# Variants of a nanobody against a Prevotellaceae acyltransferase

The target is an acyltransferase from Prevotellaceae, shown here as a sequence that may be one domain of the protein: MKNDTARLIIGFNGTIGQSNCQSILSISETGKLIISGLTTLAKGSRLIIDNGNVELGCNFFCNGDCFIRCTSSIKVGDNNMWGWNIMLNTSDGHYTFDSGAERPLEGTIVIGKHVWLTSNIIVAKNTEVASECVVAQGTLVTGKFSEEHCLIGGVPAKIIKRGYSWKA

The binder is a nanobody, and this is its starting sequence: QVQLQESGGGLVQAGGSLRLSCAASGTTSSILRSGWYRQAPGKEREFVATIFFNGRTSYADSVKGRFTISRDNAKNTVYLQMNSLKPEDTAVYYCAVVTGFGGIKAYWGQGTQVTVSS

Co-folded model of the target and the binder:
């Protein structure tokens, strides 16, 4: 859907909250936020782009305390519904070694269209979640889930159910 | 590297209470999220409760209003207060933490048995 009117709402919540968490929007000189329509990150949410691009599709909603930190690329399709305490981070923060080899610090995150991230979810770098998926409460998403219509859950994540659908 | 030590499980009558503890040691400064999961015989491990570094908590619907997760930062310990226990709460309860230093990683405890008799 083409949207001639894009709108960002961050840190606003119609419910009188008791949270002392401040919302943050921070975009560095080498960062870019690209929105395609109504985009809502509710109270306590933090969006920090140290480098690279965060791209949010139409009708993006995050229901609060969502932490998005980008150092490379985060792409999210249309009609995403995210609950509370969702963390996306494209960087490890420190170098790590696996079998003596230095591993890259940064990686990308790609989330498809019409994905429901329920609550209390951490999405690590180099992660893919296909369109039409649901990620269950408490999930640690590591790796690539390219099959649509799945329930994804666990620590670390695995496919729990296939042929799964959800409706807002 | 984080090591987890659970305690507080046991046998309790329905309607009773237990308090689980999960003490963390090692490189605990990077803990992003601590939580409790449980696994009943023949079932998949399921989410019970988590607490994020910013204090935000979340609970499975089946335990809301009965269970409370909390933490003591001075002791690096996370607690699960379980009240109004039901036979359906019988499971092995696992503590898990997710850290951010050196990449996002999960660490699990060995589990503690909770048995609720009717």
């Amino acid at each position: 859907m083409k949207n001639d009117t894009a709108r960002l709402i961050i840190g606003f919540n119609g419910t009188i909250g008791q949270s002392n968490c401040q919302s943050i929007l921070s975009i560095s000189e080498t960062g870019k936020l690209i929105i395609s329509g109504l985009t809502t990150l509710a109270k306590g949410s933090r969006l920090i782009i140290d480098n690279g691009n965060v791209e949010l599709g139409c009708n993006f909603f995050c229901n609060g305390d969502c932490f998005i930190r980008c150092t490379s690329s985060i792409k999210v399709g249309d009609n995403n519904m995210w609950g509370w305490n969702i963390m996306l981070n494209t960087s490890d923060g420190h170098y790590t070694f696996d079998s003596g080899a230095e591993r890259p610090l940064e990686g990308t995150i790609v989330i498809g269209k019409h994905v429901w991230l329920t609550s209390n979810i951490i999405v690590a770098k180099n992660t893919e979640v296909a369109s039409e998926c649901v990620v269950a409460q408490g999930t640690l998403v590591t790796g690539k889930f390219s099959e649509e219509h799945c329930l994804i859950g666990g620590v670390p994540a695995k496919i729990i159910k296939r042929g799964y659908s959800w409706k807002a | 590297q984080v090591q987890l030590q659970e305690s507080g499980g046991g046998l309790v009558q329905a309607g009773g209470s237990l308090r689980l503890s999960c003490a963390a040691s090692g490189t605990t400064s990077s803990i992003l999220r601590s939580g409790w999961y449980r696994q009943a015989p023949g079932k998949e491990r399921e989410f019970v409760a988590t607490i994020f570094f910013n204090g935000r908590t979340s609970y499975a619907d089946s335990v809301k209003g009965r269970f409370t997760i909390s933490r003591d930062n001075a002791k690096n310990t996370v607690y699960l207060q379980m009240n109004s226990l039901k036979p359906e709460d019988t499971a092995v309860y696992y503590c898990a933490v997710v850290t951010g230093f050196g990449g996002i990683k999960a660490y699990w405890g060995q589990g503690t048995q909770v048995t609720v008799s009717s």

All structures and binding outcomes described here were computed by models, and none was measured in a laboratory. Residues are numbered sequentially along each chain shown, and edits such as R56K always refer to the nanobody.

With R56K/S58R swapped into the starting design, the binder was predicted to end up weaker. Both positions lie in CDR2. Arg56 had formed a salt bridge with the target's Asp65 and lain against Trp84 and Asn85, while Ser58 had touched Asn120 and hydrogen-bonded to Gln137. The model could not place either new side chain reliably. Lys56 keeps the positive charge, so the large, charged Arg58 beside neutral Asn120 and Gln137 may be the poorer fit, though the pair was not separated. The starting design stayed the best so far.

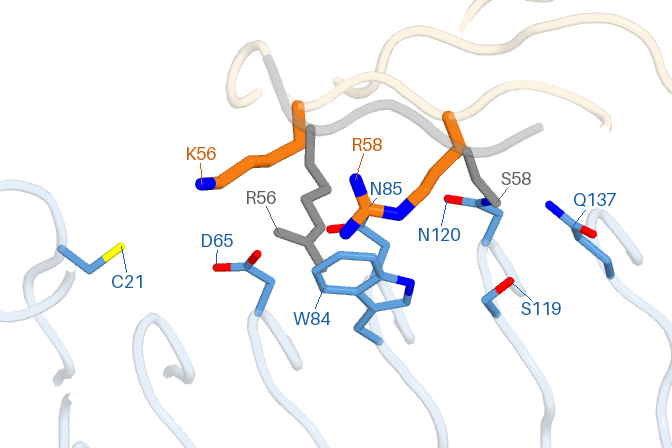
Close-up of R56K/S58R, with the old side chains in gray, the new ones in orange and target residues including Asp65, Asn120 and Gln137 in blue. Here and below, any dashes link polar atoms that lie close in one sampled model; a bond that most other predictions lack is treated as absent in the text.

Where R56T/A106M was made in the starting design, predicted affinity slipped. Position 56 faces Asp65 from CDR2; Ala106, in CDR3, had only grazed the target's Leu140 and Val155. Neither replacement settled into a dependable position in the model. Threonine carries no charge, so it cannot replace arginine's salt bridge with Asp65, which probably contributed. What Met106 did remains unclear. Neither swap was kept.

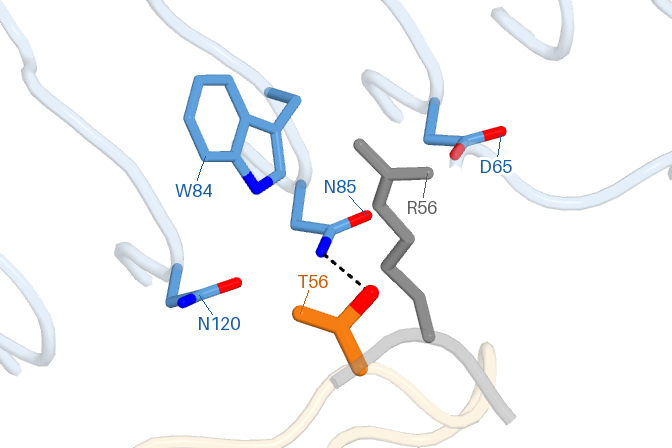
Close-up of R56T near the target's Asp65, Trp84, Asn85 and Asn120.

In the starting design, R33M/F101L was predicted to boost binding by a large margin. Arg33, in CDR1, had hydrogen-bonded to the backbone of the target's Asn120 and Gly138 and rested on Ile122 and Gly138. Met33 gave up those hydrogen bonds but lay against Asn120, Ile122 and Gly138. An uncharged, apolar side chain probably suits Ile122 better. In CDR3, Leu101 kept the contact with His94 that Phe101 had made. Elsewhere, Leu32 reached Ile122, Asn54 gained a hydrogen bond to Asn85, and the backbones of Gly103 and the target's Asp92 became hydrogen-bonded. Both swaps were carried forward, with their separate shares unknown.

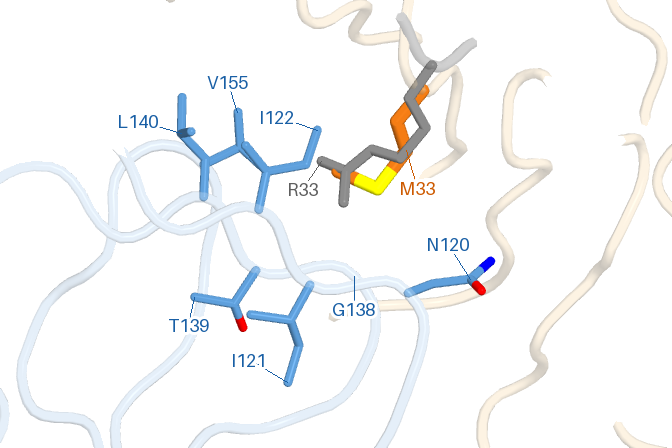
Close-up of R33M near the target's Asn120, Ile122 and Gly138.

The modeled complex suggested that F52L/F53N loosened binding relative to the best design so far, the one carrying Met33 and Leu101. Both residues are in CDR2. Phe52 had covered Asn85, Asn120 and Ile122; Leu52 kept the two asparagines but lost Ile122. Phe53 had rested on Met87, whereas Asn53 held no lasting contact. Replacing apolar bulk with a small polar group next to Met87 is a likely part of the loss. Neither swap was kept.

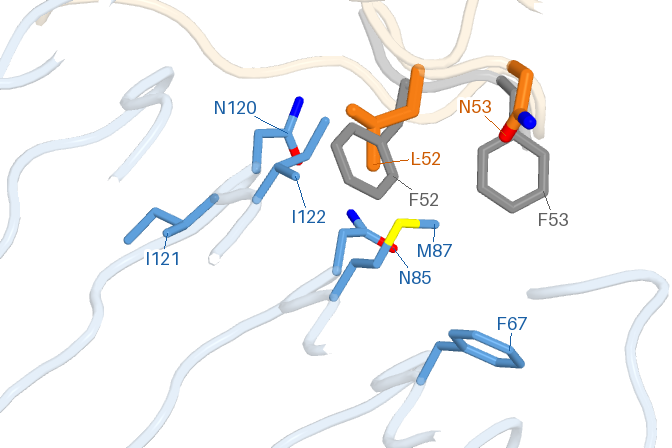
Close-up of F52L/F53N near the target's Asn85, Met87, Asn120 and Ile122.

For S58D/V98L, the computed result was a binder likely much looser than the best design so far. In CDR2, Ser58 had hydrogen-bonded to the target's Ser119 and Gln137 and touched Asn120. In CDR3, Val98 had nestled against Ile122 and Leu140. The model offered no trustworthy position for Asp58 or Leu98. Asp58 brings a negative charge to a neutral polar patch, which may have hurt, but the effect of the larger Leu98 could not be told apart from it. Both swaps were dropped.

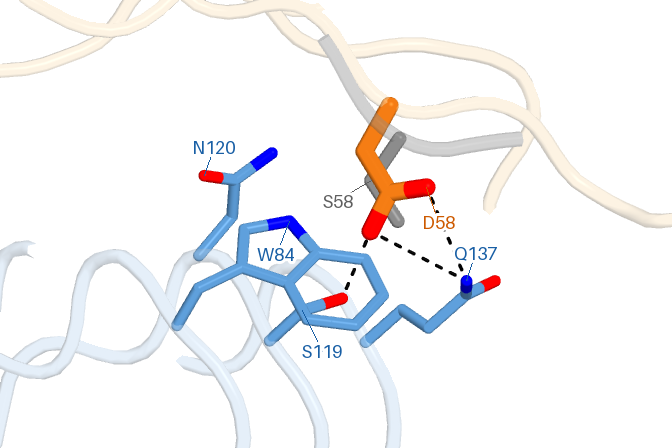
Close-up of S58D near the target's Ser119, Asn120 and Gln137.

The variant F52N/T57M had its predicted affinity marked down against the best design so far. Asn52, in CDR2, still met the target's Asn85 and Asn120 but no longer covered Ile122 as Phe52 had. Position 57, in the same loop, lightly touched Trp84 and Asn120 both before and after the swap. The plainest inference is that a small polar side chain at 52 is a poor partner for apolar Ile122. The best design was unchanged.

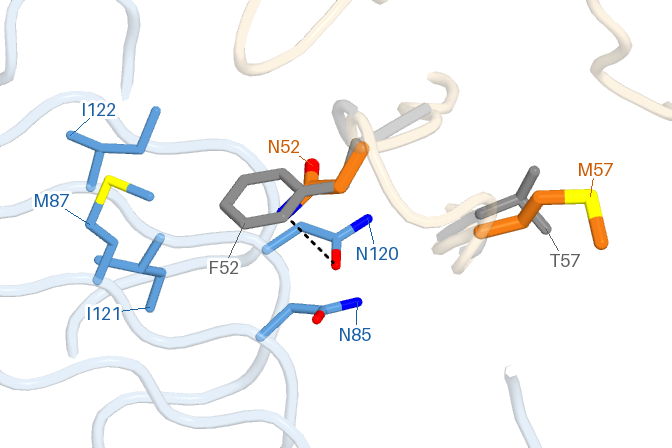
Close-up of F52N/T57M near the target's Asn85, Asn120 and Ile122.

With L32I/F52H swapped in, the binder was predicted to end up much weaker than the best design so far. Leu32, in CDR1, had leaned on the target's Met87 and Ile122, and Phe52 had spanned Asn85, Asn120 and Ile122. Neither new residue could be positioned with confidence. Histidine is more polar than phenylalanine, which may suit Ile122 less well. Ile32 remains apolar, and its part in the drop is unresolved. Neither swap was carried on.

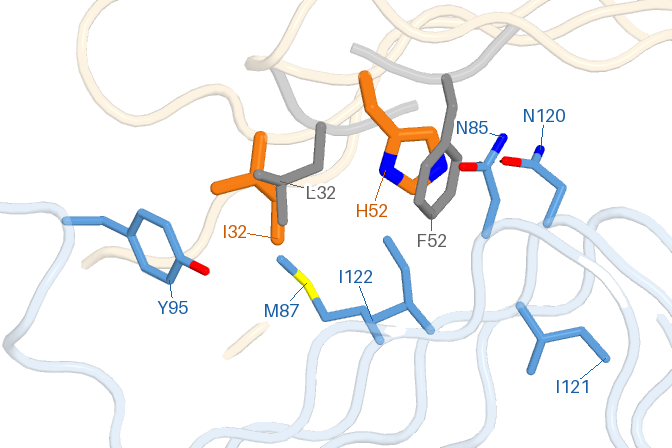
Close-up of L32I/F52H near the target's Met87, Asn120 and Ile122.

Where V98L/I104Y was made, predicted affinity slipped far below that of the best design so far. Both positions are in CDR3 and face apolar parts of the target: Val98 had met Ile122 and Leu140, and Ile104 had met Ile122, Ala124 and Leu140. The model lost a clear placement for both. Tyr104 is larger and more polar than isoleucine, so it may fit poorly there, but Leu98 could also have contributed. Val98 and Ile104 were retained.

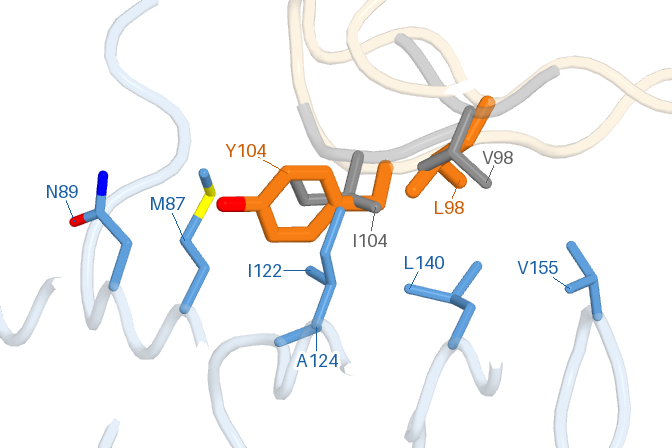
Close-up of V98L/I104Y near the target's Ile122, Ala124 and Leu140.

In the best design so far, G103Y/A106G was predicted to reduce binding. Both positions are in CDR3. Gly103 had shared a backbone-to-backbone hydrogen bond with the target's Asp92, and Tyr103 only skimmed that residue. Gly106 touched Leu140 and Val155 as lightly as Ala106 had. Ser58 also lost its hydrogen bond to Ser119. The bulk of tyrosine may have disturbed the loop, though the contacts do not prove it. Neither swap was kept.

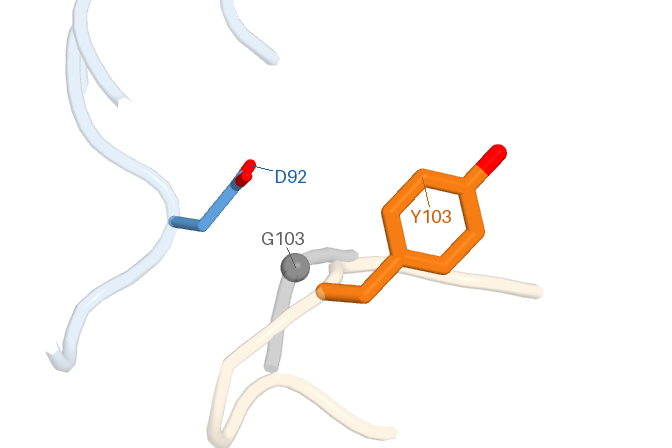
Close-up of G103Y near the target's Asp92.

The modeled complex suggested that M33N/N54L loosened binding greatly relative to the best design so far. In CDR1, Asn33 kept Ile122 but lost Met33's contacts with the target's Asn120 and Gly138. In CDR2, Asn54 had hydrogen-bonded to Asn85, while Leu54 merely grazed Cys21. Phe52 shifted too, gaining Met87 and losing Asn120. Leucine cannot make the side-chain hydrogen bond that asparagine made, and Asn33 offers less apolar surface; either could have mattered. The best design stood.

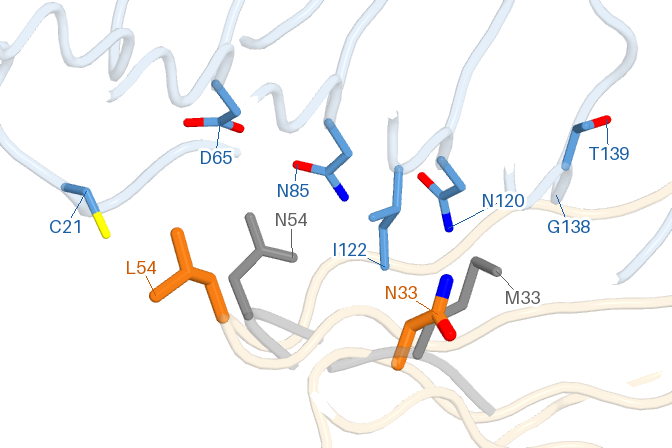
Close-up of M33N/N54L near the target's Asn85, Asn120, Ile122 and Gly138.

For M33R/S58N, the computed result was a binder likely much looser than the best design so far. The first swap restored the starting design's arginine in CDR1, in place of a methionine touching the target's Asn120, Ile122 and Gly138. The second replaced the CDR2 serine that hydrogen-bonded to Ser119 and Gln137. Neither new side chain had a credible modeled position. A charged group near Ile122 is a plausible problem, but Asn58 was changed at the same time. Met33 and Ser58 stayed.

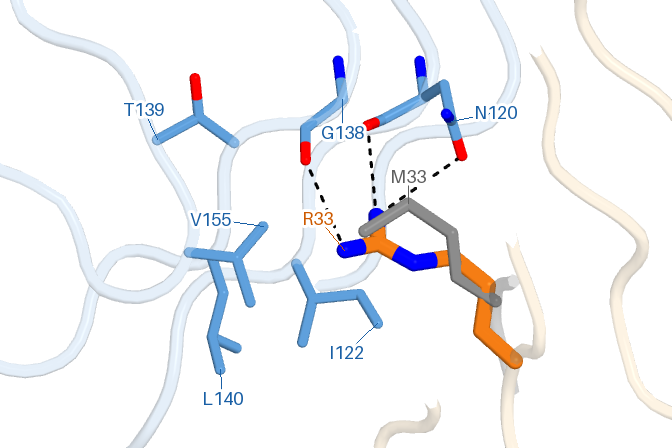
Close-up of M33R near the target's Asn120, Ile122 and Gly138.

The variant F52N/G103N had its predicted affinity marked far down against the best design so far. In CDR2, Asn52 held only the target's Asn120, losing Phe52's contacts with Asn85 and Ile122. In CDR3, Asn103 lightly touched the target's Asp92 and Arg103, without the backbone hydrogen bond Gly103 had made to Asp92. Ile104 also came away from Ile122. Less apolar cover over Ile122 is a reasonable partial explanation. Neither swap was carried forward.

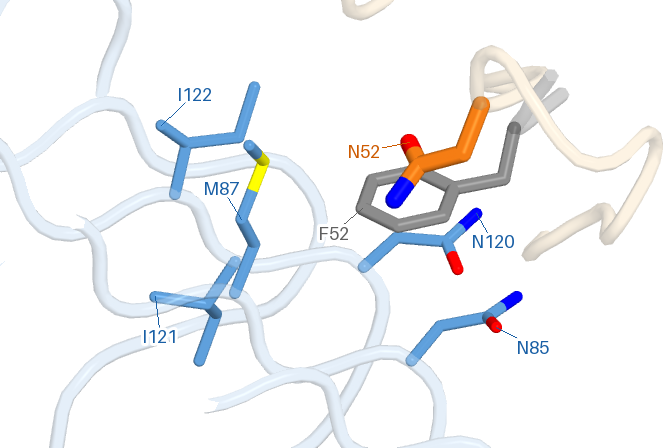
Close-up of F52N near the target's Asn85, Asn120 and Ile122.

With S58N/G102P swapped in, the binder was predicted to end up much weaker than the best design so far. Asn58, in CDR2, hydrogen-bonded to the backbone of the target's Ser119 and touched Asn120 and Gln137, but lost serine's hydrogen bond to Gln137. Pro102, in CDR3, settled against His94, where Gly102 had only brushed Asp92 and His94. Met33 lost Asn120. Asparagine's extra size may be unwelcome at 58, yet these modest contact changes do not fully explain so large a drop. Both swaps were rejected.

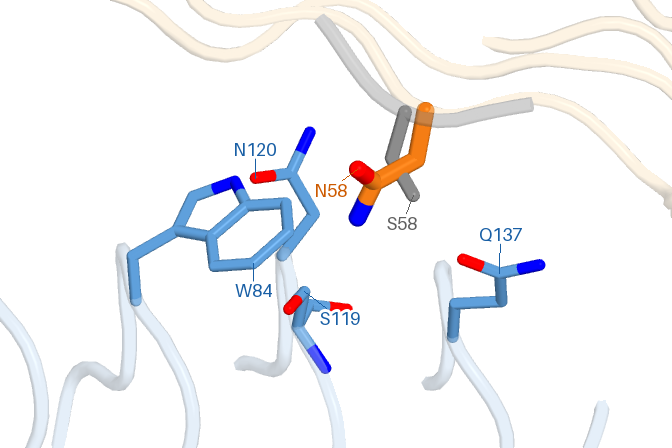
Close-up of S58N near the target's Ser119, Asn120 and Gln137.

Where R56K/A106F was made, predicted affinity climbed above that of the best design so far. In CDR2, Lys56 kept arginine's salt bridge with the target's Asp65, its contact with Gln18 and its backbone's hydrogen bond to Asn120, but gave up Trp84 and Asn85. In CDR3, Phe106 covered Leu140, Val155 and Pro156, where Ala106 had made only slight contact. Ile104 lost Ile122. The added apolar, aromatic surface at 106 probably helped, though the pair was not split. Both swaps joined Met33 and Leu101 in the new best design.

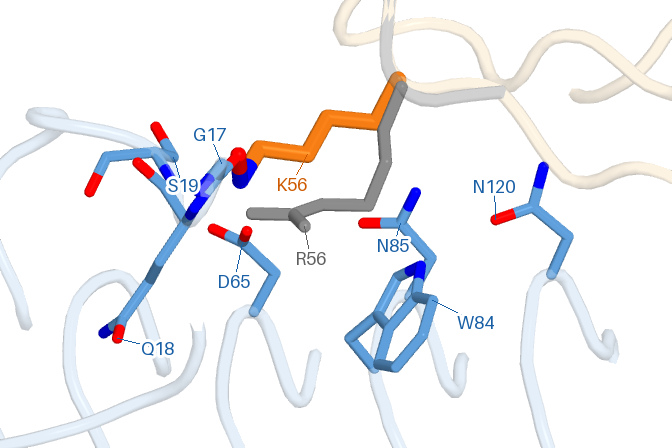
Close-up of R56K near the target's Gln18, Asp65, Trp84, Asn85 and Asn120.

In this updated design, L32P/F52L was predicted to reduce binding greatly. Leu32, in CDR1, had rested on the target's Met87 and Ile122. Phe52, in CDR2, had by now added Phe67 to its contacts with Asn85, Asn120 and Ile122. The model gave neither replacement a firm location. Leu52 is smaller and lacks an aromatic ring, so it may cover this patch less fully, but Pro32 could equally be responsible. Neither swap was kept.

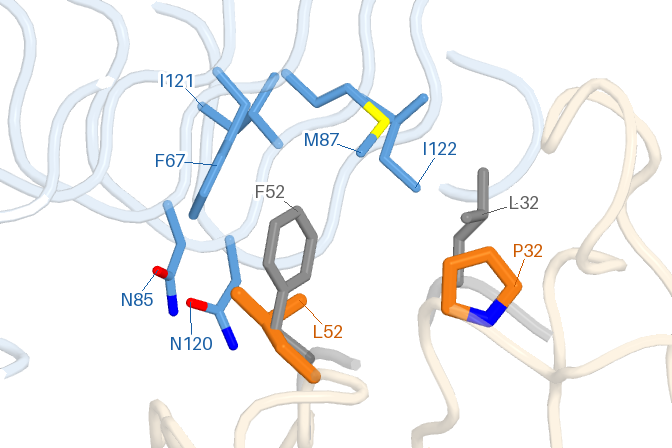
Close-up of L32P/F52L, laid onto the earlier design's pose, near the target's Phe67, Met87, Asn120 and Ile122.

The modeled complex suggested that S58R/F106W loosened binding greatly relative to the best design so far. Ser58 had hydrogen-bonded to the target's Ser119 and Gln137 from CDR2, and Phe106 had covered Leu140, Val155 and Pro156 from CDR3. Neither larger side chain found a convincing place. As before, a bulky charged arginine seems ill-suited to the neutral surroundings of 58, but the contribution of Trp106 cannot be excluded. Ser58 and Phe106 remained.

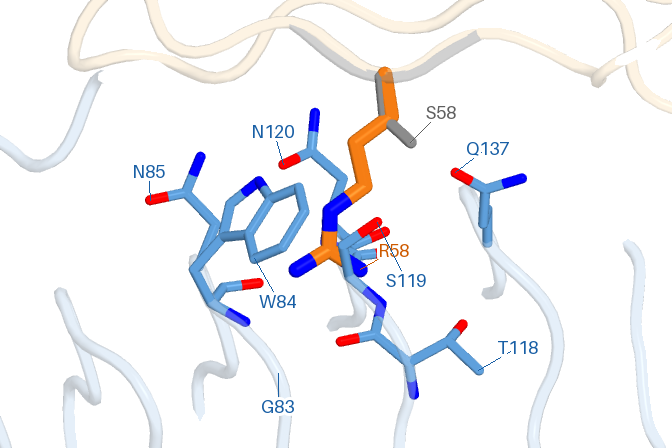
Close-up of S58R, laid onto the earlier design's pose, near the target's Ser119, Asn120 and Gln137.

For G100K/G103S, the computed result was a binder likely tighter than the best design so far. Both positions are in CDR3. Gly100 had made no lasting contact; Lys100 lay against the target's Asn89 and hydrogen-bonded to the backbone of Ser91. Position 103 touched Asp92 only lightly before and after. The long, polar lysine probably supplied useful contacts that glycine, with no side chain, could not, although Ser103 was not tested separately. Both swaps were carried forward.

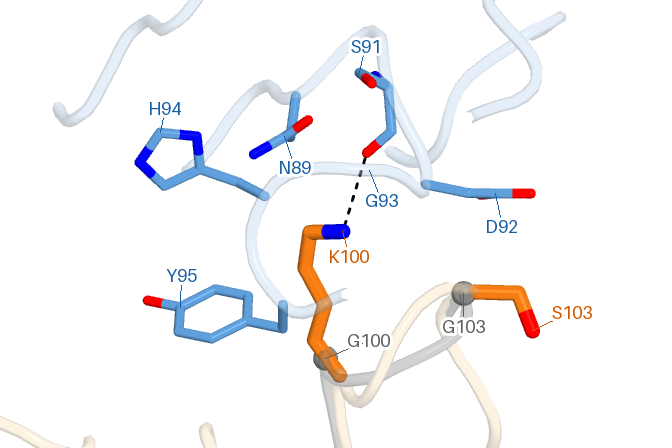
Close-up of G100K/G103S near the target's Asn89, Ser91 and Asp92.

That made the overall best design the one carrying R33M, R56K, G100K, F101L, G103S and A106F, predicted to bind far better than the starting nanobody. Its sequence is: QVQLQESGGGLVQAGGSLRLSCAASGTTSSILMSGWYRQAPGKEREFVATIFFNGKTSYADSVKGRFTISRDNAKNTVYLQMNSLKPEDTAVYYCAVVTKLGSIKFYWGQGTQVTVSS

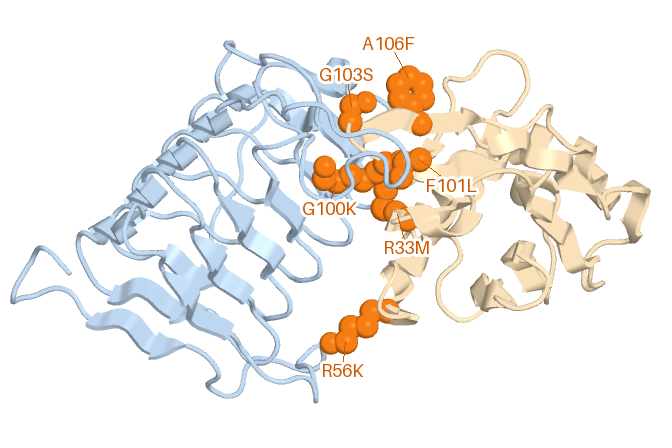
The whole complex, with the target in pale blue, the binder in pale orange and the side chains that differ from the start shown as orange spheres.

Taken together, the predictions favor a binder that covers the target's apolar patch around Ile122, Met87 and Leu140 while meeting its polar rim with well-matched side chains. The clearest case is position 52, where phenylalanine is favored: leucine, asparagine and histidine all appeared only in weaker variants, across five different pairings. Leu32, Met33, Phe53, Val98 and Ile104 supply further apolar contacts. Arginine or asparagine at 33 is best avoided, though each was tried with a partner.

Position 58 favors a small, neutral serine, since arginine, aspartate and asparagine all came with losses. Position 56 favors a positive charge facing Asp65, and lysine served in the best design. Asn54 is worth keeping for its hydrogen bond to Asn85, on the evidence of one paired swap.

In CDR3, phenylalanine at 106 is favored over the alanine, methionine, glycine and tryptophan tried there, and lysine at 100 adds polar contacts. Position 103 tolerated serine but not, in the pairs tried, tyrosine or asparagine. The value of Leu101 over Phe101 remains open. The unchanged framework residues Tyr37, Glu44, Phe47 and Trp108 also belong to the predicted interface, with Glu44 pairing with the target's Lys158, and are sensible to preserve.